The target is a DUF2750 domain-containing protein from Geobacteraceae: MNIDFIGQIIFSQEVQANRQVWVVKGRNENIYAMELDQAGFSLPVWSAKERAVEFLKNTQLLDGELEPHPIGLDLFINIYLSDKMLGINELLINMDGNSAQALVLSLDEFLDAHDIRKAG

The starting design is a 90-residue minibinder: SEELFGVSLAVLRRFERIGRRLVAPVLEPGSEVEVEIEPEPEEEEEEELAEGILRFRVTITVRHADGRVRRFIRPAFYDRDTNVIMFFIP

Here is the predicted structure of the unmutated complex.
């Protein structure tokens, strides 16, 4: 099992346990997102508050206007990931702010792990 | 020139595309969109960003057919080392 699978397992287990994901919000409650020169948006998410805090501590994006914000798993799946106008194509999971590389989780992989329990 | 505000024209077109997508939900038939990208005005010499990261102000103006005008102002960042744009979704 390579390191990428371990990172995905940890993310999935913590999301399942907490029933929420964390995003980073800026001023005016807007959510931090990335465009990696691809057709869609990549959304950074964290499985725990302390992981988002670590990212903010390590990143040099902005002075003082960013904060971790939880989104309940049901709201995240049914509103944010389902909104075709937002164009979120993938998740960047548990970025720590030290590495230029990010662990990517496709929407299908995320939904397979977390949405099956709600299909019904 | 090949660059404007320290980035290529290709990067500026990506900023424009992002701006248009961010306001797509509020568009009506006949709406016109203008996206302006400018470097964030420097207020202090010691503003600290990571090396290679540029800060921009993106102003999106939506003009509806009936004359209403809405303006959206968002910060955005470009990392020259990774070619990544970082921005905020409403």
């Amino acid at each position: 099992m390579n390191i990428d699978f371990i990172g995905q397992i940890i993310f999935s287990q913590e999301v399942q346990a907490n029933r929420q994901v964390w995003v980073v919000k800026g001023r005016n409650e807007n959510i931090y997102a990335m465009e990696l020169d691809q057709a869609g948006f990549s959304l950074p998410v964290w499985s725990a508050k302390e992981r988002a805090v670590e990212f903010l501590k390590n990143t040099q994006l902005l002075d003082g206007e960013l904060e971790p914000h939880p989104i309940g798993l049901d709201l995240f799946i049914n509103i944010y990931l389902s909104d075709k106008m937002l164009g979120i194509n993938e998740l960047l999971i548990n970025m720590d702010g030290n590495s230029a590389q990010a662990l990517v989780l496709s929407l299908d992989e995320f939904l397979d792990a977390h949405d099956i329990r709600k299909a019904g | 020139s090949e660059e404007l505000f320290g980035v290529s024209l290709a990067v500026l077109r990506r900023f424009e595309r992002i701006g248009r997508r961010l306001v797509a939900p509020v568009l009506e038939p006949g709406s016109e969109v203008e996206v302006e990208i400018e470097p964030e005005p420097e207020e202090e010499e010691e503003e600290e960003l990571a090396e290679g990261i540029l800060r921009f102000r993106v102003t999106i103006t939506v003009r509806h057919a009936d004359g209403r005008v809405r303006r959206f102002i968002r910060p955005a960042f470009y990392d020259r080392d990774t070619n990544v744009i970082m921005f905020f979704i409403p």

The binder's fourth strand pairs with the target strand running from Ile31 to Glu35. Its first helix lies against the target's Glu35, Asp37, Phe41 and Met85, and a binder loop reaches target Gln60 and Leu61. All structures and binding effects here are computed predictions, not experimental findings. Each round mutates the template, meaning the best binder so far.

Q: Would threonine in place of Glu47 change predicted binding?

A: No, essentially not. Neither side chain at this binder loop position makes steady contact with the target. The template stays.

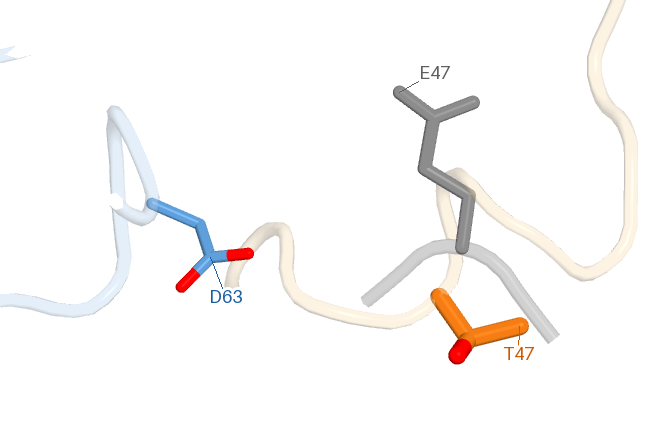
Threonine in place of Glu47 near target Asp63, with the old side chain gray, the new one orange and target residues blue. Only one of the repeated predictions is pictured each time, with dashes for its possible hydrogen bonds; the text goes by what most predictions agree on, which may be fewer bonds.

Q: With leucine in place of Ala50, is the binder predicted to be tighter or looser?

A: Neither, so the template stands. In the binder's loop, alanine packs against target Gln60 and shares a backbone hydrogen bond with it. Leucine touches target Leu61 instead, perhaps an even trade.

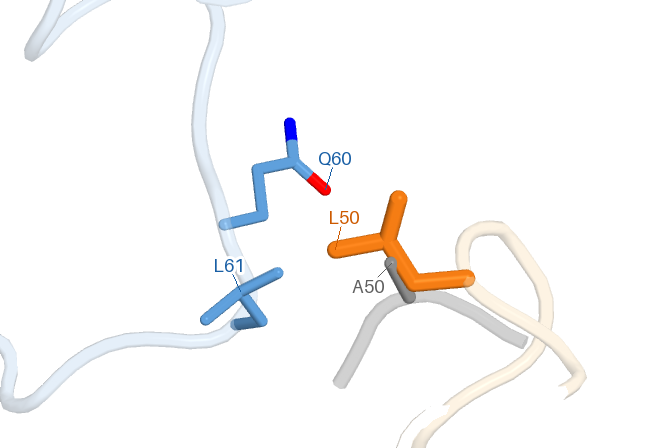
Leucine in place of Ala50, with target Gln60 and Leu61.

Q: What is the modelled outcome of leucine in place of Ile89?

A: Improved binding, and the mutation is kept. This fourth-strand residue retains its backbone bond to target Ile31 and its contact with Ala33, and now also reaches Phe41 and Ile88. Branching farther from the backbone probably suits that hydrophobic patch, although binder Ala50 stops packing against target Gln60.

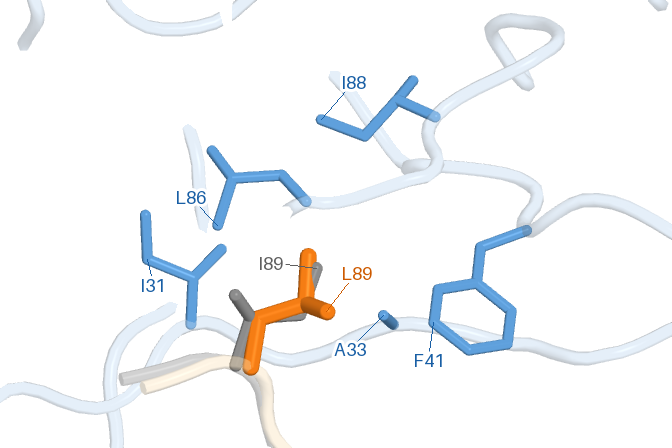
Leucine in place of Ile89, with target Ile31, Ala33, Phe41 and Ile88.

Q: Would glutamine in place of Arg21, lysine in place of Glu48 and tyrosine in place of Phe77 alter predicted binding?

A: Yes, they strengthen it, and all three enter the template. In the first helix, Gln21 still rests on target Phe41, but its hydrogen bond moves from the backbone of target Ala39 to that of Met85. Tyr77, in the third strand, gains packing against target Leu62, while loop residue Lys48 only grazes the target. The credit cannot be divided.

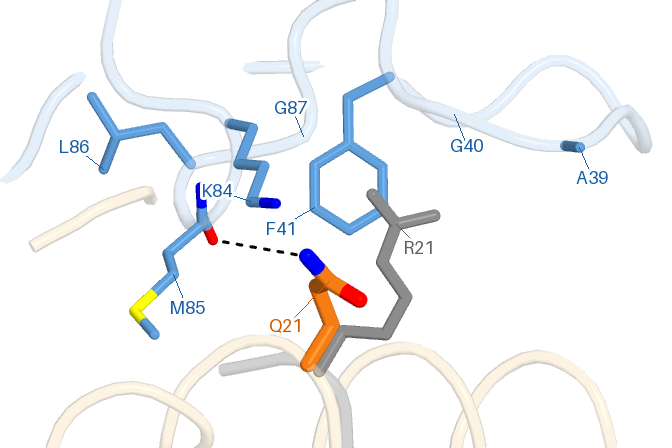
Glutamine in place of Arg21, with target Ala39, Phe41 and Met85.

Q: With arginine in place of Asn83 and tryptophan in place of Phe87, is predicted binding tighter or looser?

A: Much looser, and both fourth-strand mutations are dropped. Arg83 loses asparagine's hydrogen bond to target Asp37. Trp87 keeps the backbone pairing and touches target Phe41, but gives up packing on Ala33 and Met34. The larger ring may fit poorly, though either mutation could be responsible.

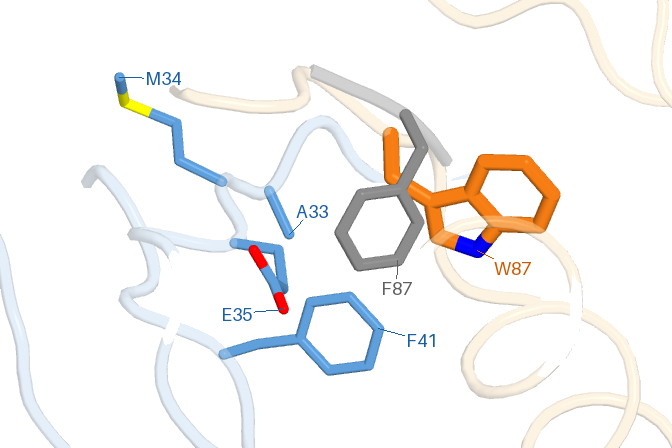
Tryptophan in place of Phe87, with target Ala33, Met34 and Phe41.

Q: How do valine in place of Tyr77 and glutamate in place of Phe87 fare in the model?

A: Binding is greatly impaired, and the template stays. No reliable pose emerges. The mutations remove the rings that meet target Leu62 and the Ala33, Met34 and Phe41 patch, where a charge is probably unwelcome.

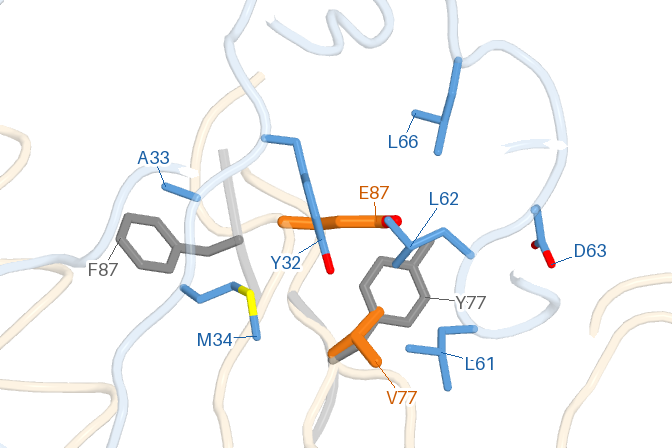
Valine in place of Tyr77 and glutamate in place of Phe87, laid onto the template's pose near target Ala33, Met34 and Leu62.

Q: Would tyrosine in place of Ile85 make a difference to predicted binding?

A: Yes, it weakens, so isoleucine stays. The fourth strand's backbone bond to target Glu35 survives, but binder Arg14 loses its salt bridge to target Asp37 and its hydrogen bond to the Glu35 backbone. The ring may disturb the helix indirectly, outweighing contacts gained elsewhere.

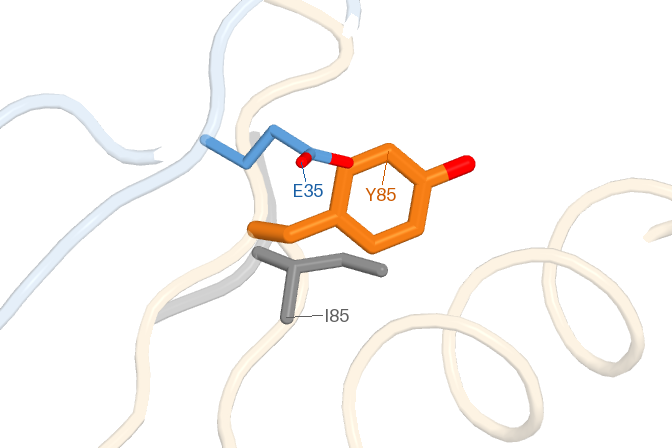
Tyrosine in place of Ile85, with target Glu35.

Q: Does tryptophan in place of Met86 give a tighter or looser modelled binder?

A: A far looser one, which is set aside. Methionine, in the fourth strand, lies against target Tyr32 and Leu61. Tryptophan adds Met34, Phe55 and Leu62, but binder Tyr77 loses target Leu62 and binder Phe88 loses target Ile31. Its bulk may crowd its neighbours, so more contact need not mean a better fit.

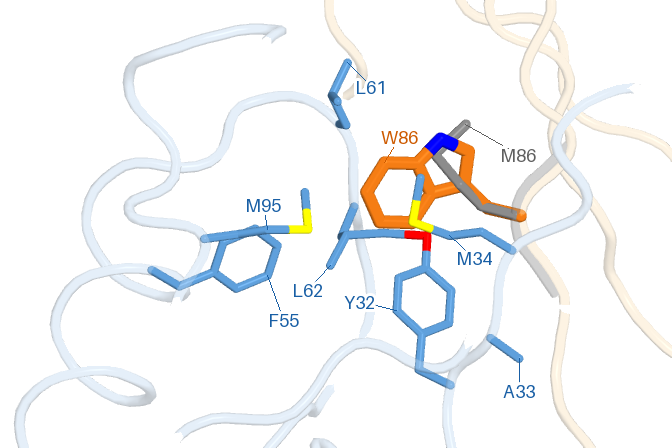
Tryptophan in place of Met86, with target Tyr32, Met34, Phe55, Leu61 and Leu62.

Q: What is the predicted effect of serine in place of Leu49 and alanine in place of Met86?

A: Impaired binding, and neither is kept. Serine gives up the loop's packing on target Leu62, and binder Ala50 loses its backbone bond to target Gln60. Alanine still touches target Tyr32 and Leu61, but both mutations probably bury less hydrophobic surface.

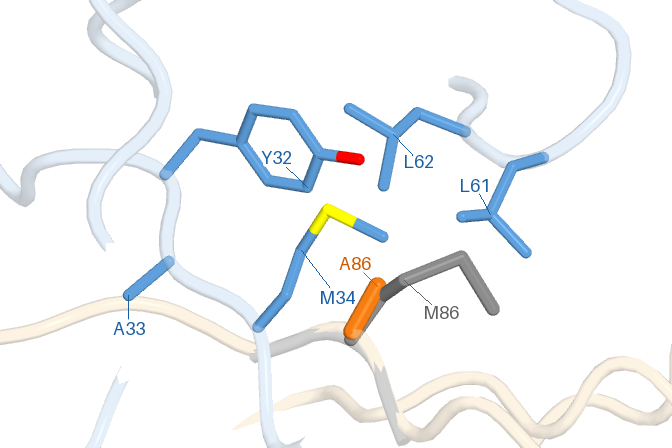
Alanine in place of Met86, with target Tyr32 and Leu61.

Q: Would leucine in place of Met86 shift predicted binding?

A: Yes, it becomes far weaker, with no dependable pose, so methionine remains. Leucine is similarly hydrophobic, which suggests that the space by target Tyr32 and Leu61 prefers a flexible, unbranched chain.

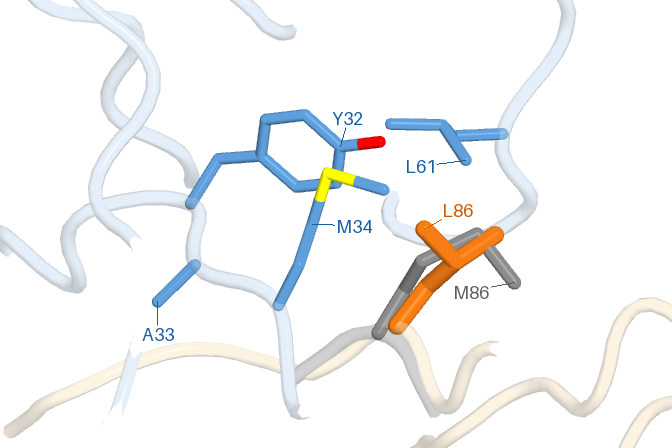
Leucine in place of Met86, with target Tyr32 and Leu61.

Q: With phenylalanine in place of Arg74 and arginine in place of Phe88, is the computed binding tighter or looser?

A: Much looser, and the template holds. The model cannot place the binder with confidence. Third-strand Arg74 only brushes the target, whereas Phe88 nestles among target Gly26, Asn30, Ile31, Tyr32 and Leu66. Replacing that ring with a charge is the likelier cause, though it is not tested alone.

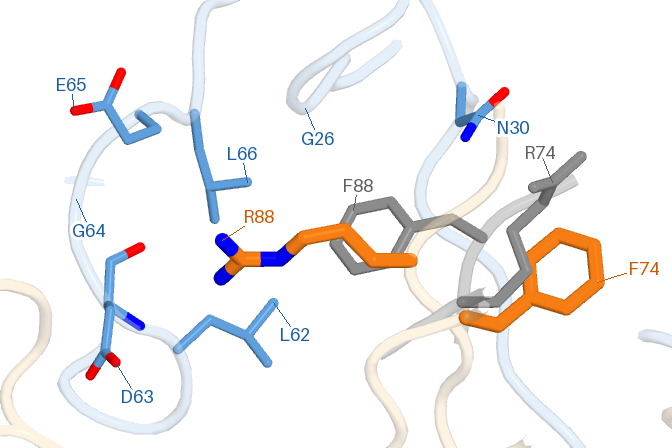
Phenylalanine in place of Arg74 and arginine in place of Phe88, laid onto the template's pose near target Gly26, Asn30 and Leu66.

Q: What is predicted for methionine in place of both Pro25 and Phe87?

A: Severely impaired binding, without a trustworthy pose, so both are discarded. Pro25, in the first helix, rests on target Met85, and Phe87 covers target Ala33, Met34 and Phe41. Methionine may be unable to mimic either ring's shape.

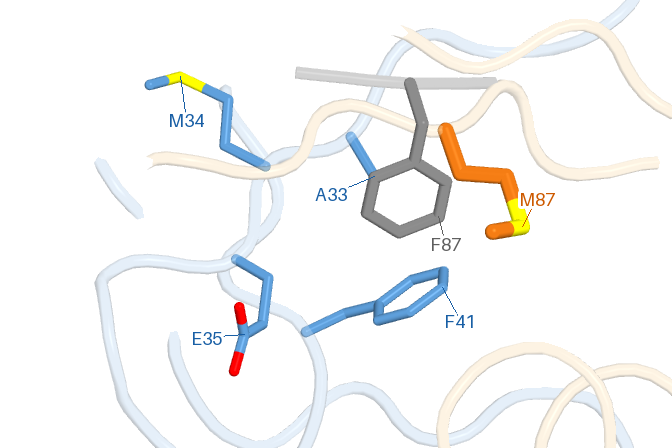
Methionine in place of Phe87, with target Ala33, Met34 and Phe41.

Q: Would threonine in place of Glu47 and glutamine in place of Gly52 change modelled binding?

A: Yes, it is stronger, and both join the template. Neither new loop residue touches the target steadily, so direct contacts do not explain the gain. Elsewhere, binder Tyr77 gains a hydrogen bond to the target's Asp63 backbone, while binder Met86 and Phe88 reach target Met34 and Leu62, respectively. Threonine alone was neutral in an earlier template, hinting that replacing the flexible glycine matters.

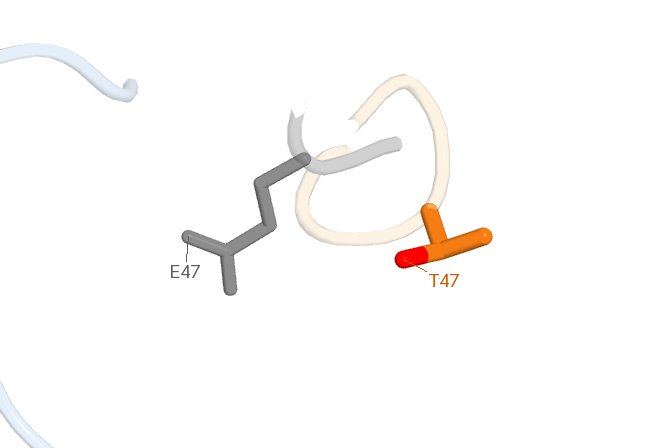
Threonine in place of Glu47, with the old binder laid onto the new pose and no target residue close enough to draw.

Q: Is the binder with isoleucine in place of Met86 expected to be tighter or looser?

A: Far looser, so the template is unchanged. Isoleucine keeps target Tyr32 and Leu61 but loses Met34. The pose shifts, breaking binder contacts with target Gln60 and Asp63. As with leucine, branching seems to fit poorly here.

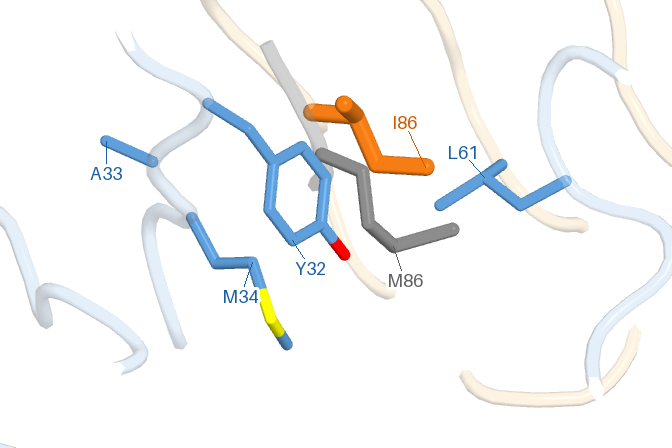
Isoleucine in place of Met86, with target Tyr32, Met34 and Leu61.

Q: What is the computed outcome of glutamate in place of Tyr77 and aspartate in place of Asn83?

A: Greatly impaired binding, with no credible pose, and neither is adopted. In the template, Tyr77 packs against target Leu62 and hydrogen-bonds to Asp63, while Asn83 hydrogen-bonds to target Asp37. Each mutation puts a negative charge by an aspartate, so repulsion is plausible.

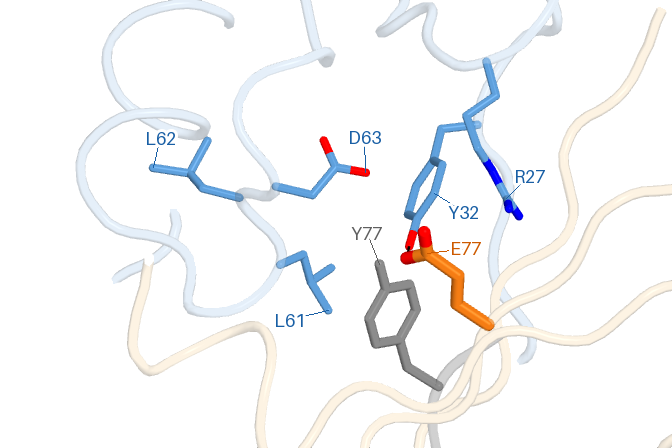
Glutamate in place of Tyr77, with target Leu62 and Asp63.

Q: Would leucine in place of both Ala24 and Arg55 affect predicted binding?

A: Yes, it is weaker, and the template stays. Helix position 24 hardly touches target Met85 either way. In the second strand, Leu55 forfeits arginine's salt bridge to target Asp63, and binder Leu49 and Tyr77 also lose contacts with that aspartate. The missing charge is the likelier cause.

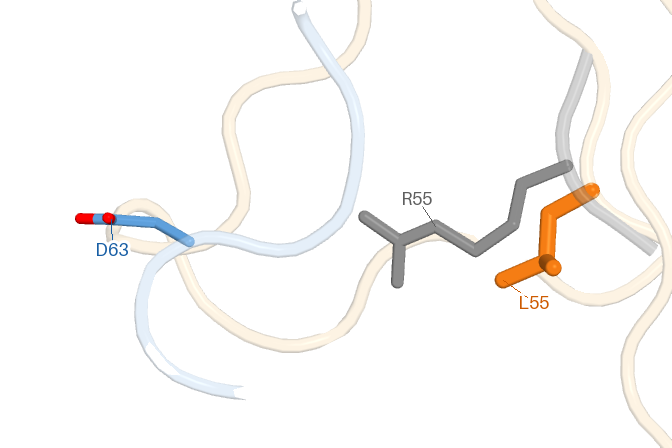
Leucine in place of Arg55, with target Asp63.

The best design overall carries Gln21, Thr47, Lys48, Gln52, Tyr77 and Leu89, and is predicted to bind far better than the start: SEELFGVSLAVLRRFERIGRQLVAPVLEPGSEVEVEIEPEPEEEEETKLAEQILRFRVTITVRHADGRVRRFIRPAYYDRDTNVIMFFLP

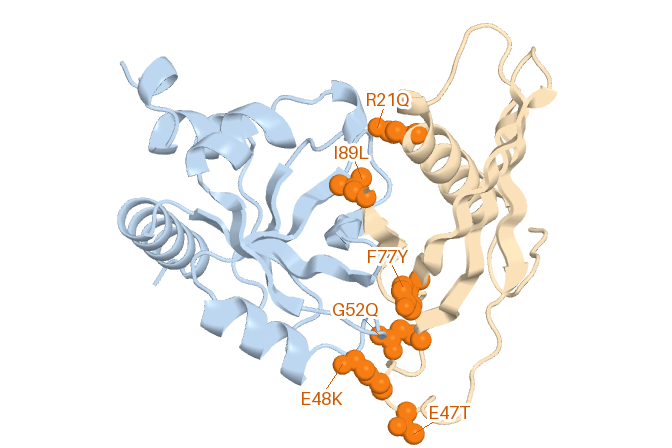
The final complex, with the target pale blue, the binder pale orange and side chains that differ from the start as orange spheres.

The predictions favor a binder strand paired with target Ile31, Ala33 and Glu35 and lined with closely fitted hydrophobic side chains. Binder position 86 wants slender methionine, and 89 prefers leucine to isoleucine. Phenylalanine appears to suit 87 and 88, though both were changed only alongside other mutations.

Around this core, the models favor positive or neutral hydrogen-bonding partners for the target's acids: binder Arg14 for Glu35 and Asp37, Asn83 for Asp37, and Arg55 and Tyr77 for Asp63. They disfavor branching or bulk at binder position 86, tyrosine at 85, charges in the hydrophobic core and acids facing the target's aspartates.